Side-chain swaps in a nanobody against a response regulator receiver domain

The target is a response regulator receiver domain protein from Burkholderiales.

Target sequence: MDHTTTSDIAKSGATPLRIFLVEDSAAVRNLMIDTLSEIPGVVFAGFAEGEGDALKKIDAEPFDVLILDIELKEGNGMSLLRTLAEAHKPLNSLKIIFSNNVSNAFRNAGAKYGVRFFFDKSSEFTQLRDLLAALGTGLPDH

Starting nanobody, numbered sequentially along the chain: DVQLVESGGGLVQPGGSLRLSCAASESIFRYSSMAWYRQGPGEQRELVAVIMTSGNKLYADSVKGRFTISRDNAKNMVYLLMSNLRPEDTAVYYCNRGLRGPWGQGTQVTVSS

Co-folded model of the target and the binder:
Amino acid sequence: MDHTTTSDIAKSGATPLRIFLVEDSAAVRNLMIDTLSEIPGVVFAGFAEGEGDALKKIDAEPFDVLILDIELKEGNGMSLLRTLAEAHKPLNSLKIIFSNNVSNAFRNAGAKYGVRFFFDKSSEFTQLRDLLAALGTGLPDH
Amino acid sequence: DVQLVESGGGLVQPGGSLRLSCAASESIFRYSSMAWYRQGPGEQRELVAVIMTSGNKLYADSVKGRFTISRDNAKNMVYLLMSNLRPEDTAVYYCNRGLRGPWGQGTQVTVSS
């Protein structure tokens, strides 16, 4: 039984959930950053516009969640995942694909590289947001 | 501080079912989203399922259609009903409120003939 006082409930500096986003559309990227940053306990550690850009930036700061678009003008998200695996850089992050087309073939390929969640951009942004809200740090979780 | 105690693991044959339980030590539980995680031999801990305070549920692709997360706020309990179990579901299962610890001891699930 936890007999926590009010001061204990307001626990010190819970570390926010840190997100790295790979998305080449500035409009989509900015909307995602603006909307998802409103979630308590969620911050963005960085973003990249393509596969090469991501490879340069992904080690700059620690992050908990990788959100990845398969469809990139430079490279693609699946190729990025393969490249990271081949470079022997295991990511401890939760890997999420957020893309306009998520076929079974893409799901199977992404799962091979440790992707656990796949969300369709056209219909499943709310599910992505809800997942991040549930994973964010802080109490109470509303 | 909230203590979370996992139970209900065991040895089960492929195709079988188990229900895991997660008991929380205080009522603050009802104001938190809750999640189940698992860690298989030599693997990193992975998120399996989430249940929000609203009752909405999300599942990792690997368990969709086989696992069901639920909660009983009056009893401060979270459950994971696992059906059609496969050897790759073998892991220590943990419940928690986020991606980070502290972690309990977990409950071992072993799927083997």

All structures and outcomes here are predicted by models, and none has been checked by experiment.

Problem. In the starting nanobody, our reference, CDR3 residue L99 rests against target L17 and L135. Its neighbor R100 forms a salt bridge with target D64 and hydrogen bonds to the backbone of target T15 and P16. What do L99->E and R100->Q do together?

Solution. The modelled interaction gets weaker, with no reliable placement of the binder. A charge facing leucines and a lost salt bridge could each contribute.

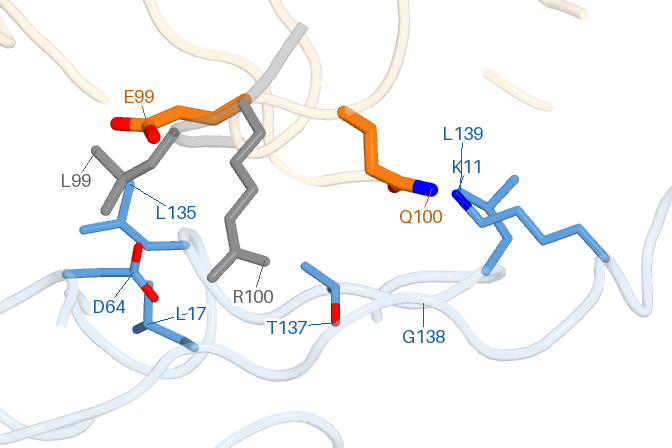
L99->E and R100->Q on the reference pose near target L17, D64 and L135, with old side chains gray, new ones orange and target residues blue. Here and below, any dashes link polar atoms that lie close in one sampled model; the discussion ignores those that don't recur across predictions.

Problem. S33, in the binder's CDR1, lies against target A134 on a helix. How does S33->W fare?

Solution. It weakens the modelled interaction and leaves the pose uncertain. An indole ring may need more room than this spot offers.

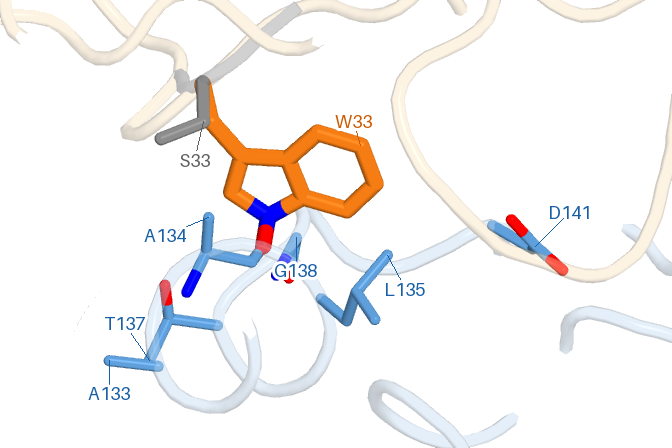
S33->W beside target A133, A134 and L135.

Problem. What if we make R100->Q alone, changing the binder's partner for target T15, P16 and D64 while keeping L99?

Solution. The modelled interaction is weaker, and no dependable pose emerges. Glutamine can donate hydrogen bonds but cannot form a salt bridge, which suggests that arginine's charge or reach matters.

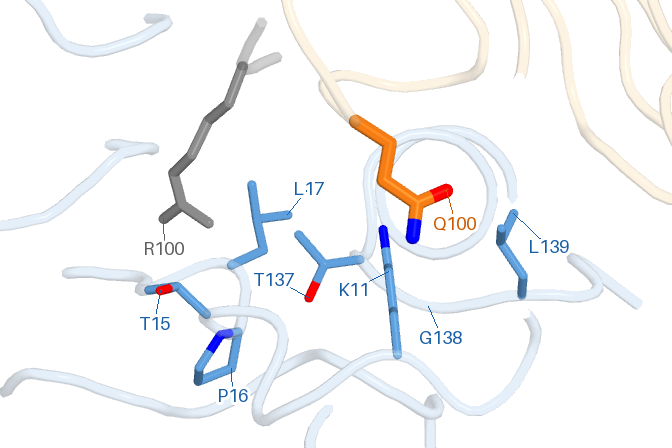
R100->Q on the reference pose near target T15, P16 and L17.

Problem. Binder E26, in CDR1, has no lasting contact with the target. What follows from E26->D, which shortens the side chain and keeps its charge?

Solution. This design has a weaker modelled interaction and an unsettled pose. The contacts do not explain why.

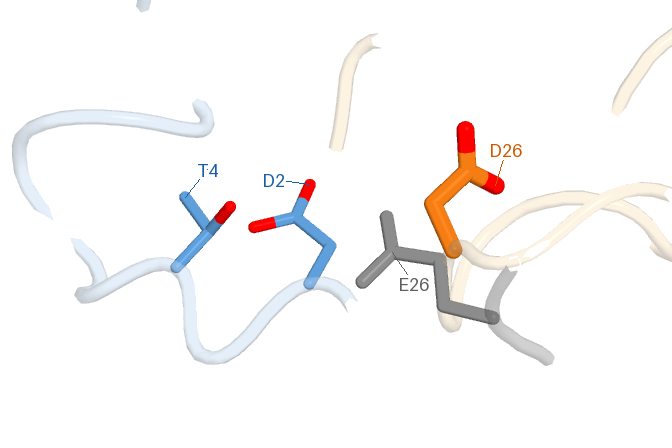
E26->D on the reference pose, with target D2 and T4.

Problem. Return to binder S33, against target A134. What does the branched, nonpolar side chain of S33->I do?

Solution. The modelled interaction weakens, and the binder's position becomes doubtful. Isoleucine and tryptophan are both bulkier than serine and lack its hydroxyl, so this site may prefer something small or polar.

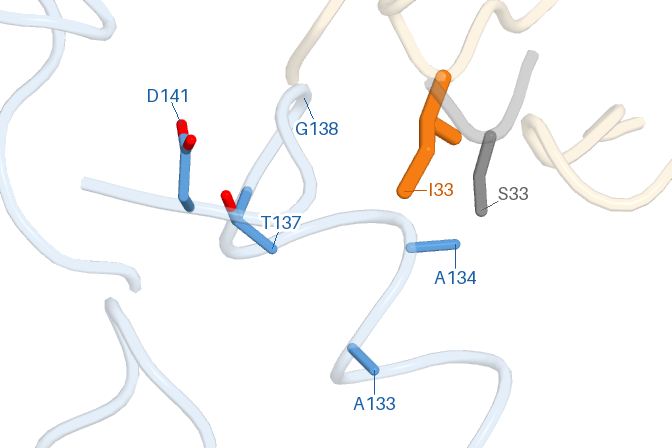
S33->I beside target A133, A134 and T137.

Problem. Binder R100 pairs with target D64 and holds the backbone of target T15 and P16. What comes of R100->D?

Solution. We get a weaker modelled interaction and no trustworthy pose. Aspartate cannot donate arginine's hydrogen bonds, and its negative charge probably sits poorly near target D64.

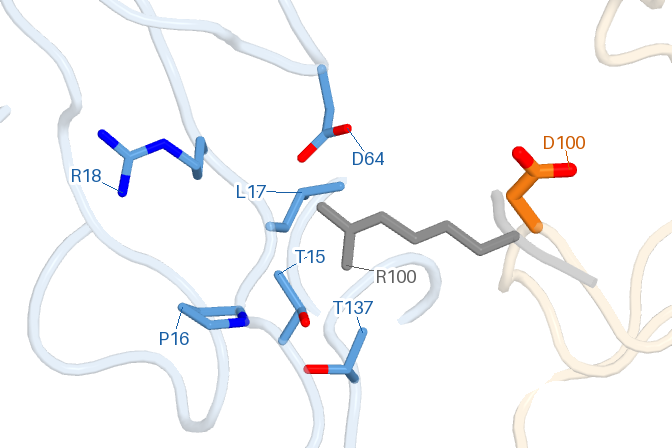
R100->D on the reference pose near target T15, P16 and D64.

Problem. Binder T53, in CDR2, grazes target D141, while R97, in CDR3, leans on target L139. What happens with T53->K and R97->Y?

Solution. The modelled interaction gets stronger, and this design becomes the reference. Binder Y97 meets target G138 and L139, binder I28 also reaches that leucine, and K53 finds no steady partner. An aromatic ring plausibly suits this nonpolar stretch of loop, though neither swap can be credited alone.

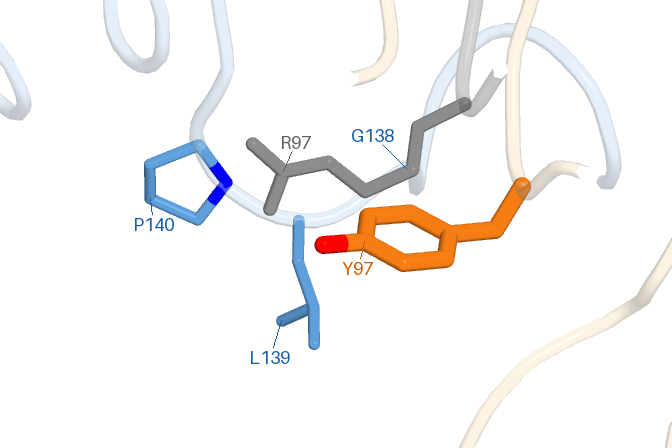
R97->Y beside target G138, L139 and P140.

Problem. In the binder's CDR3, G98 brushes target L135, and R100 engages target T15 and D64. How do G98->L and R100->E compare with the new reference?

Solution. The modelled interaction is much weaker, and the binder cannot be placed with confidence. Glutamate may repel target D64, while leucine may crowd or stiffen the binder's loop. The two effects cannot be separated here.

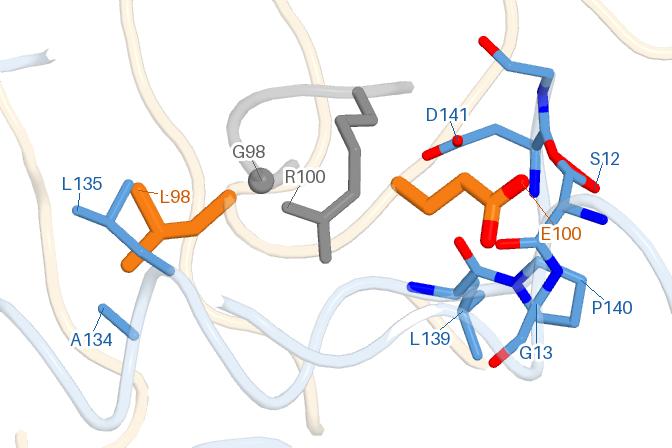
G98->L and R100->E on the reference pose near target A134, L135 and L139.

Problem. Binder L99 touches target L17, on a strand, and target L135, on a helix. What would you expect from L99->W?

Solution. The modelled interaction becomes much stronger, and W99 joins the reference. It keeps both leucine contacts, adds target L94 and D64, and hydrogen bonds to that aspartate. Its backbone also bonds to the backbone of target L135. The broad indole probably fills this nonpolar patch more fully while offering a hydrogen bond donor that leucine's side chain lacks.

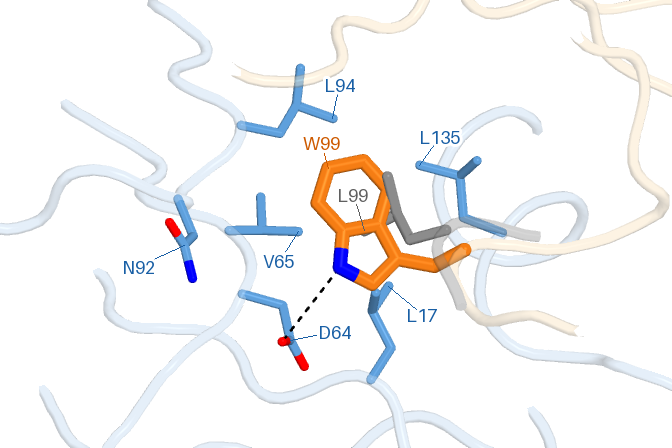
L99->W among target L17, D64, L94 and L135.

Problem. Next to W99, binder R100 still contacts target T15, P16 and D64, and it also lies near the like charge of target R18. What does R100->G do?

Solution. It greatly weakens the modelled interaction, leaving no reliable pose. Any relief from repulsion seems to be outweighed by the loss of arginine's salt bridge and hydrogen bonds, and glycine may also loosen the loop.

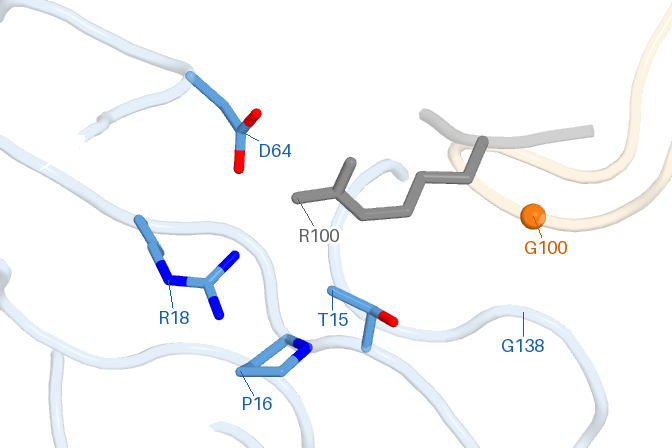
R100->G on the reference pose near target T15, P16, R18 and D64.

Problem. S32, in the binder's CDR1, makes only glancing contact with target G138 and P140. What is the effect of S32->Y?

Solution. The modelled interaction strengthens, so Y32 is carried into the reference. It lies against target T137, L139 and P140, although binder Y97 gives up its contact with target G138. The ring likely spans a gap that serine leaves open, presenting a flat face to leucine and proline.

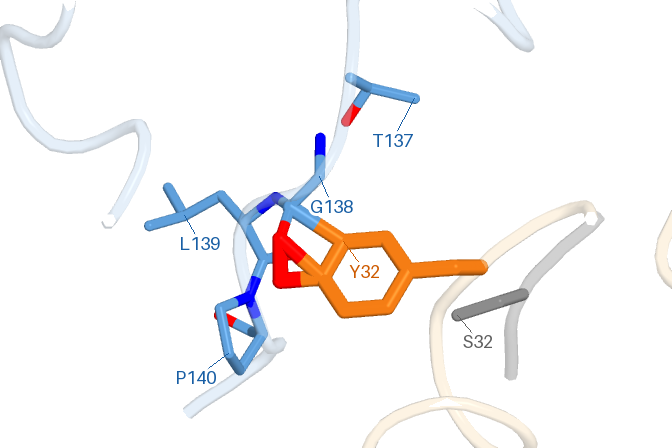
S32->Y beside target T137, G138, L139 and P140.

Problem. Binder Y59, in CDR2, just skims target F117 on a strand. How does Y59->I turn out?

Solution. The modelled interaction is essentially unchanged, and the reference keeps Y59. Isoleucine skims the same phenylalanine, while binder A60 loses contact with target R116. So marginal a contact probably does not depend on the ring.

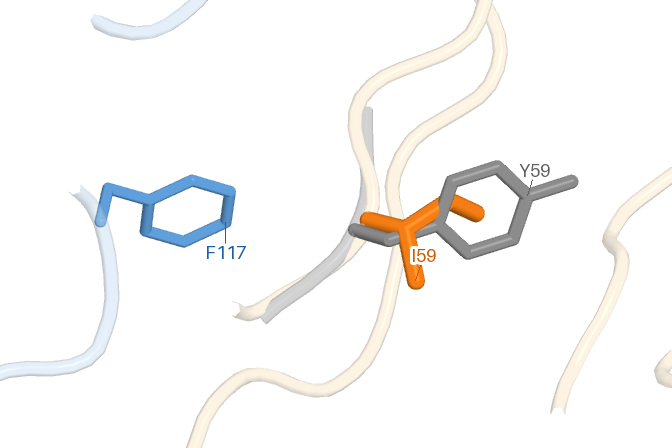
Y59->I beside target F117.

Problem. Next door, binder L58 sits against target Q127 and L131 on a helix. What about L58->M?

Solution. The modelled interaction stays about level, and L58 remains in the reference. Methionine keeps both contacts and adds target D130, while binder E46 no longer nestles against target R116. One nonpolar side chain of similar size seems able to stand in for another.

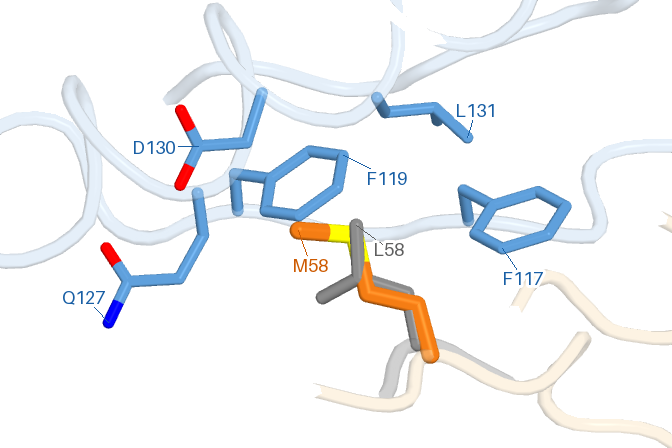
L58->M near target Q127, D130 and L131.

Problem. Take those two binder residues together, L58 on target Q127 and L131, and Y59 at the edge of target F117. What do L58->G and Y59->S produce?

Solution. A much weaker modelled interaction results, with the pose in doubt. Glycine leaves no side chain to cover the target helix, which is a plausible cause, but shrinking the binder's tyrosine may matter too.

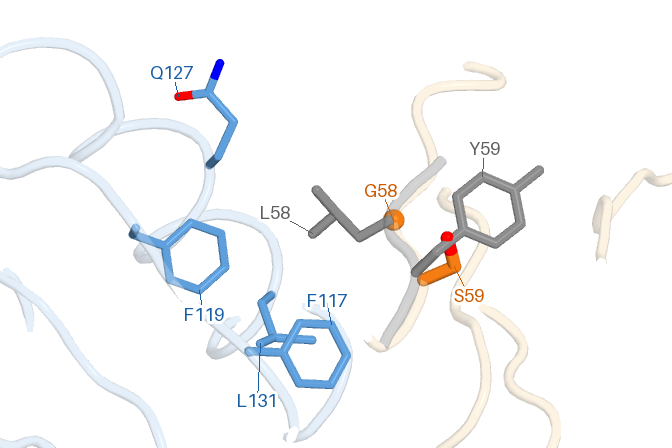
L58->G and Y59->S near target F117, F119, Q127 and L131.

Problem. Binder L58 meets target Q127 and L131, and binder W99 sits among target L17, D64, L94 and L135. What happens with L58->N and W99->R?

Solution. The modelled interaction gets far weaker. Binder N58 touches target F119 and hydrogen bonds to the backbone of target Q127. R99 lies against target L17 and L135 and bonds to the target backbone at T15, P16 and L135. Binder N56 gains a hydrogen bond to target D130, but binder Q44, L47 and R100 lose their packing with target N92, L94 and T15, respectively. The added hydrogen bonds apparently do not repay the lost packing, perhaps because polar groups must shed water to form them.

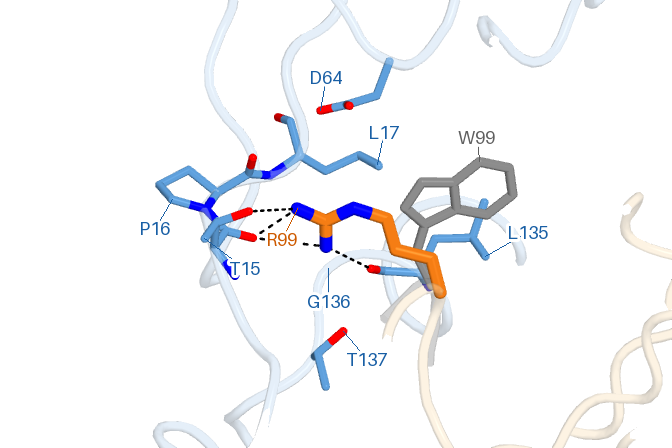
W99->R near target T15, P16, L17, D64 and L135.

Problem. Binder M52, in CDR2, rests on target D130 and A134, while R100 holds target T15, P16 and D64. Where do M52->I and R100->L lead?

Solution. The modelled interaction weakens sharply, and the binder adopts a different pose. I52 now meets target N30 and D34, and L100 meets target T35 and F125. Losing arginine's polar anchor may let the binder move, in keeping with the other swaps at that position, though M52->I could share the responsibility.

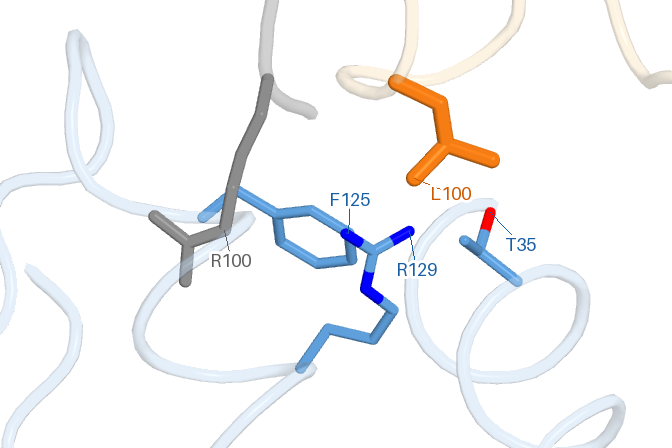
R100->L near target T35, F125 and R129, with the reference binder laid onto the new pose.

Problem. Binder Y31, in CDR1, touches target D141, and W99 contacts target L17, D64, L94 and L135. How do two positive side chains, Y31->R and W99->K, fare?

Solution. They make the modelled interaction much weaker. R31 only grazes target P140, and K99 scarcely reaches target G138. Binder L47 parts from target L94, and binder R100 loses both its packing with target T15 and its salt bridge to target D64. Lysine probably cannot replace the indole among the leucines, although the part played by R31 is unresolved.

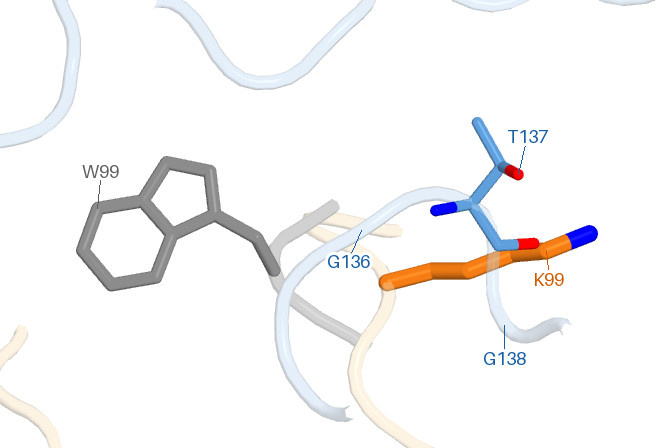
W99->K near target G136, T137 and G138, with the reference binder laid onto the new pose.

Problem. Binder Y32 lies along target T137, L139 and P140, and binder G98 lightly touches target A134 and L135. What follows from Y32->T and G98->D?

Solution. The modelled interaction is far weaker. T32 merely brushes the target loop from G138 to P140, and D98 has no lasting partner. Binder W99 loses target L94 and its hydrogen bond to target D64, and its bonding to the backbone of target L135 changes. The smaller threonine may leave the loop uncovered, while aspartate may unsettle the neighboring tryptophan.

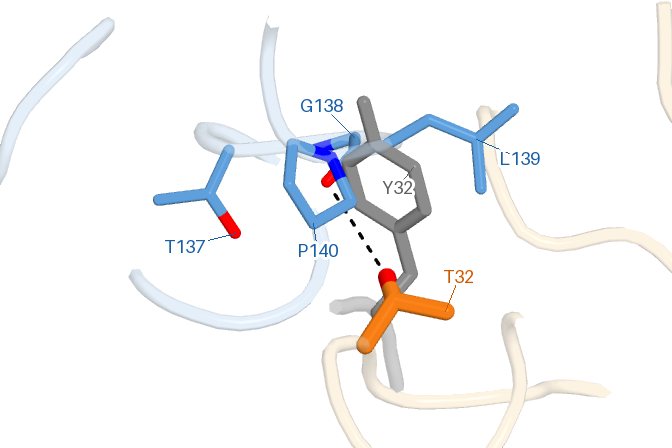
Y32->T beside target T137, G138, L139 and P140.

The best design overall carries S32->Y, T53->K, R97->Y and L99->W. Its modelled interaction is much stronger than that of the starting nanobody, and its interface is predicted with confidence.

Final sequence: DVQLVESGGGLVQPGGSLRLSCAASESIFRYYSMAWYRQGPGEQRELVAVIMKSGNKLYADSVKGRFTISRDNAKNMVYLLMSNLRPEDTAVYYCNYGWRGPWGQGTQVTVSS

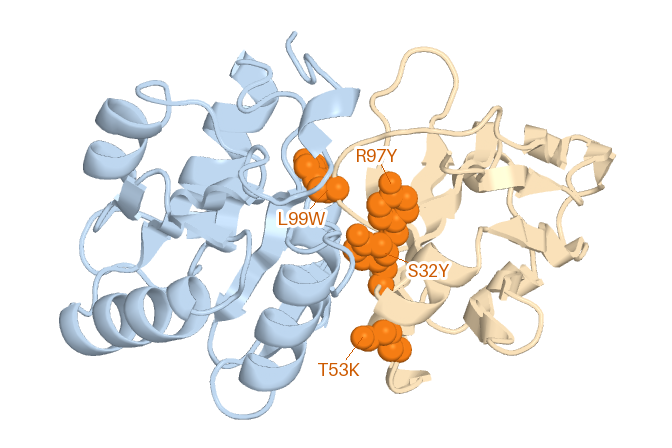
The whole final complex, with the target pale blue, the binder pale orange and the side chains that differ from the start as orange spheres.

What, then, does this target want from a binder? The predictions favor a CDR3 with tryptophan at position 99, covering target L17, L94 and L135 and hydrogen bonding to target D64, followed by arginine at 100 for that same aspartate and the backbone of target T15 and P16. In CDR1 they favor an aromatic ring at 32 against the target loop from T137 to P140, and a small residue such as serine at 33 against target A134. In CDR2, position 58 suits leucine or methionine against target Q127 and L131, while 59 accepts tyrosine or isoleucine. Binder K53 and Y97 are favored as a pair, although neither has a steady contact in the final complex.

The binder's framework also carries part of the predicted interface, though no swap probes it: L47 lies on target L94, F117 and L135, and E46 and D61 form salt bridges with target R116 and R107, respectively. The predictions argue against replacing binder R100, adding bulk at 33 or, for unclear reasons, shortening E26. On the less direct evidence of paired swaps, they also disfavor a charge at 99, leucine or aspartate in place of G98, and glycine or asparagine at 58.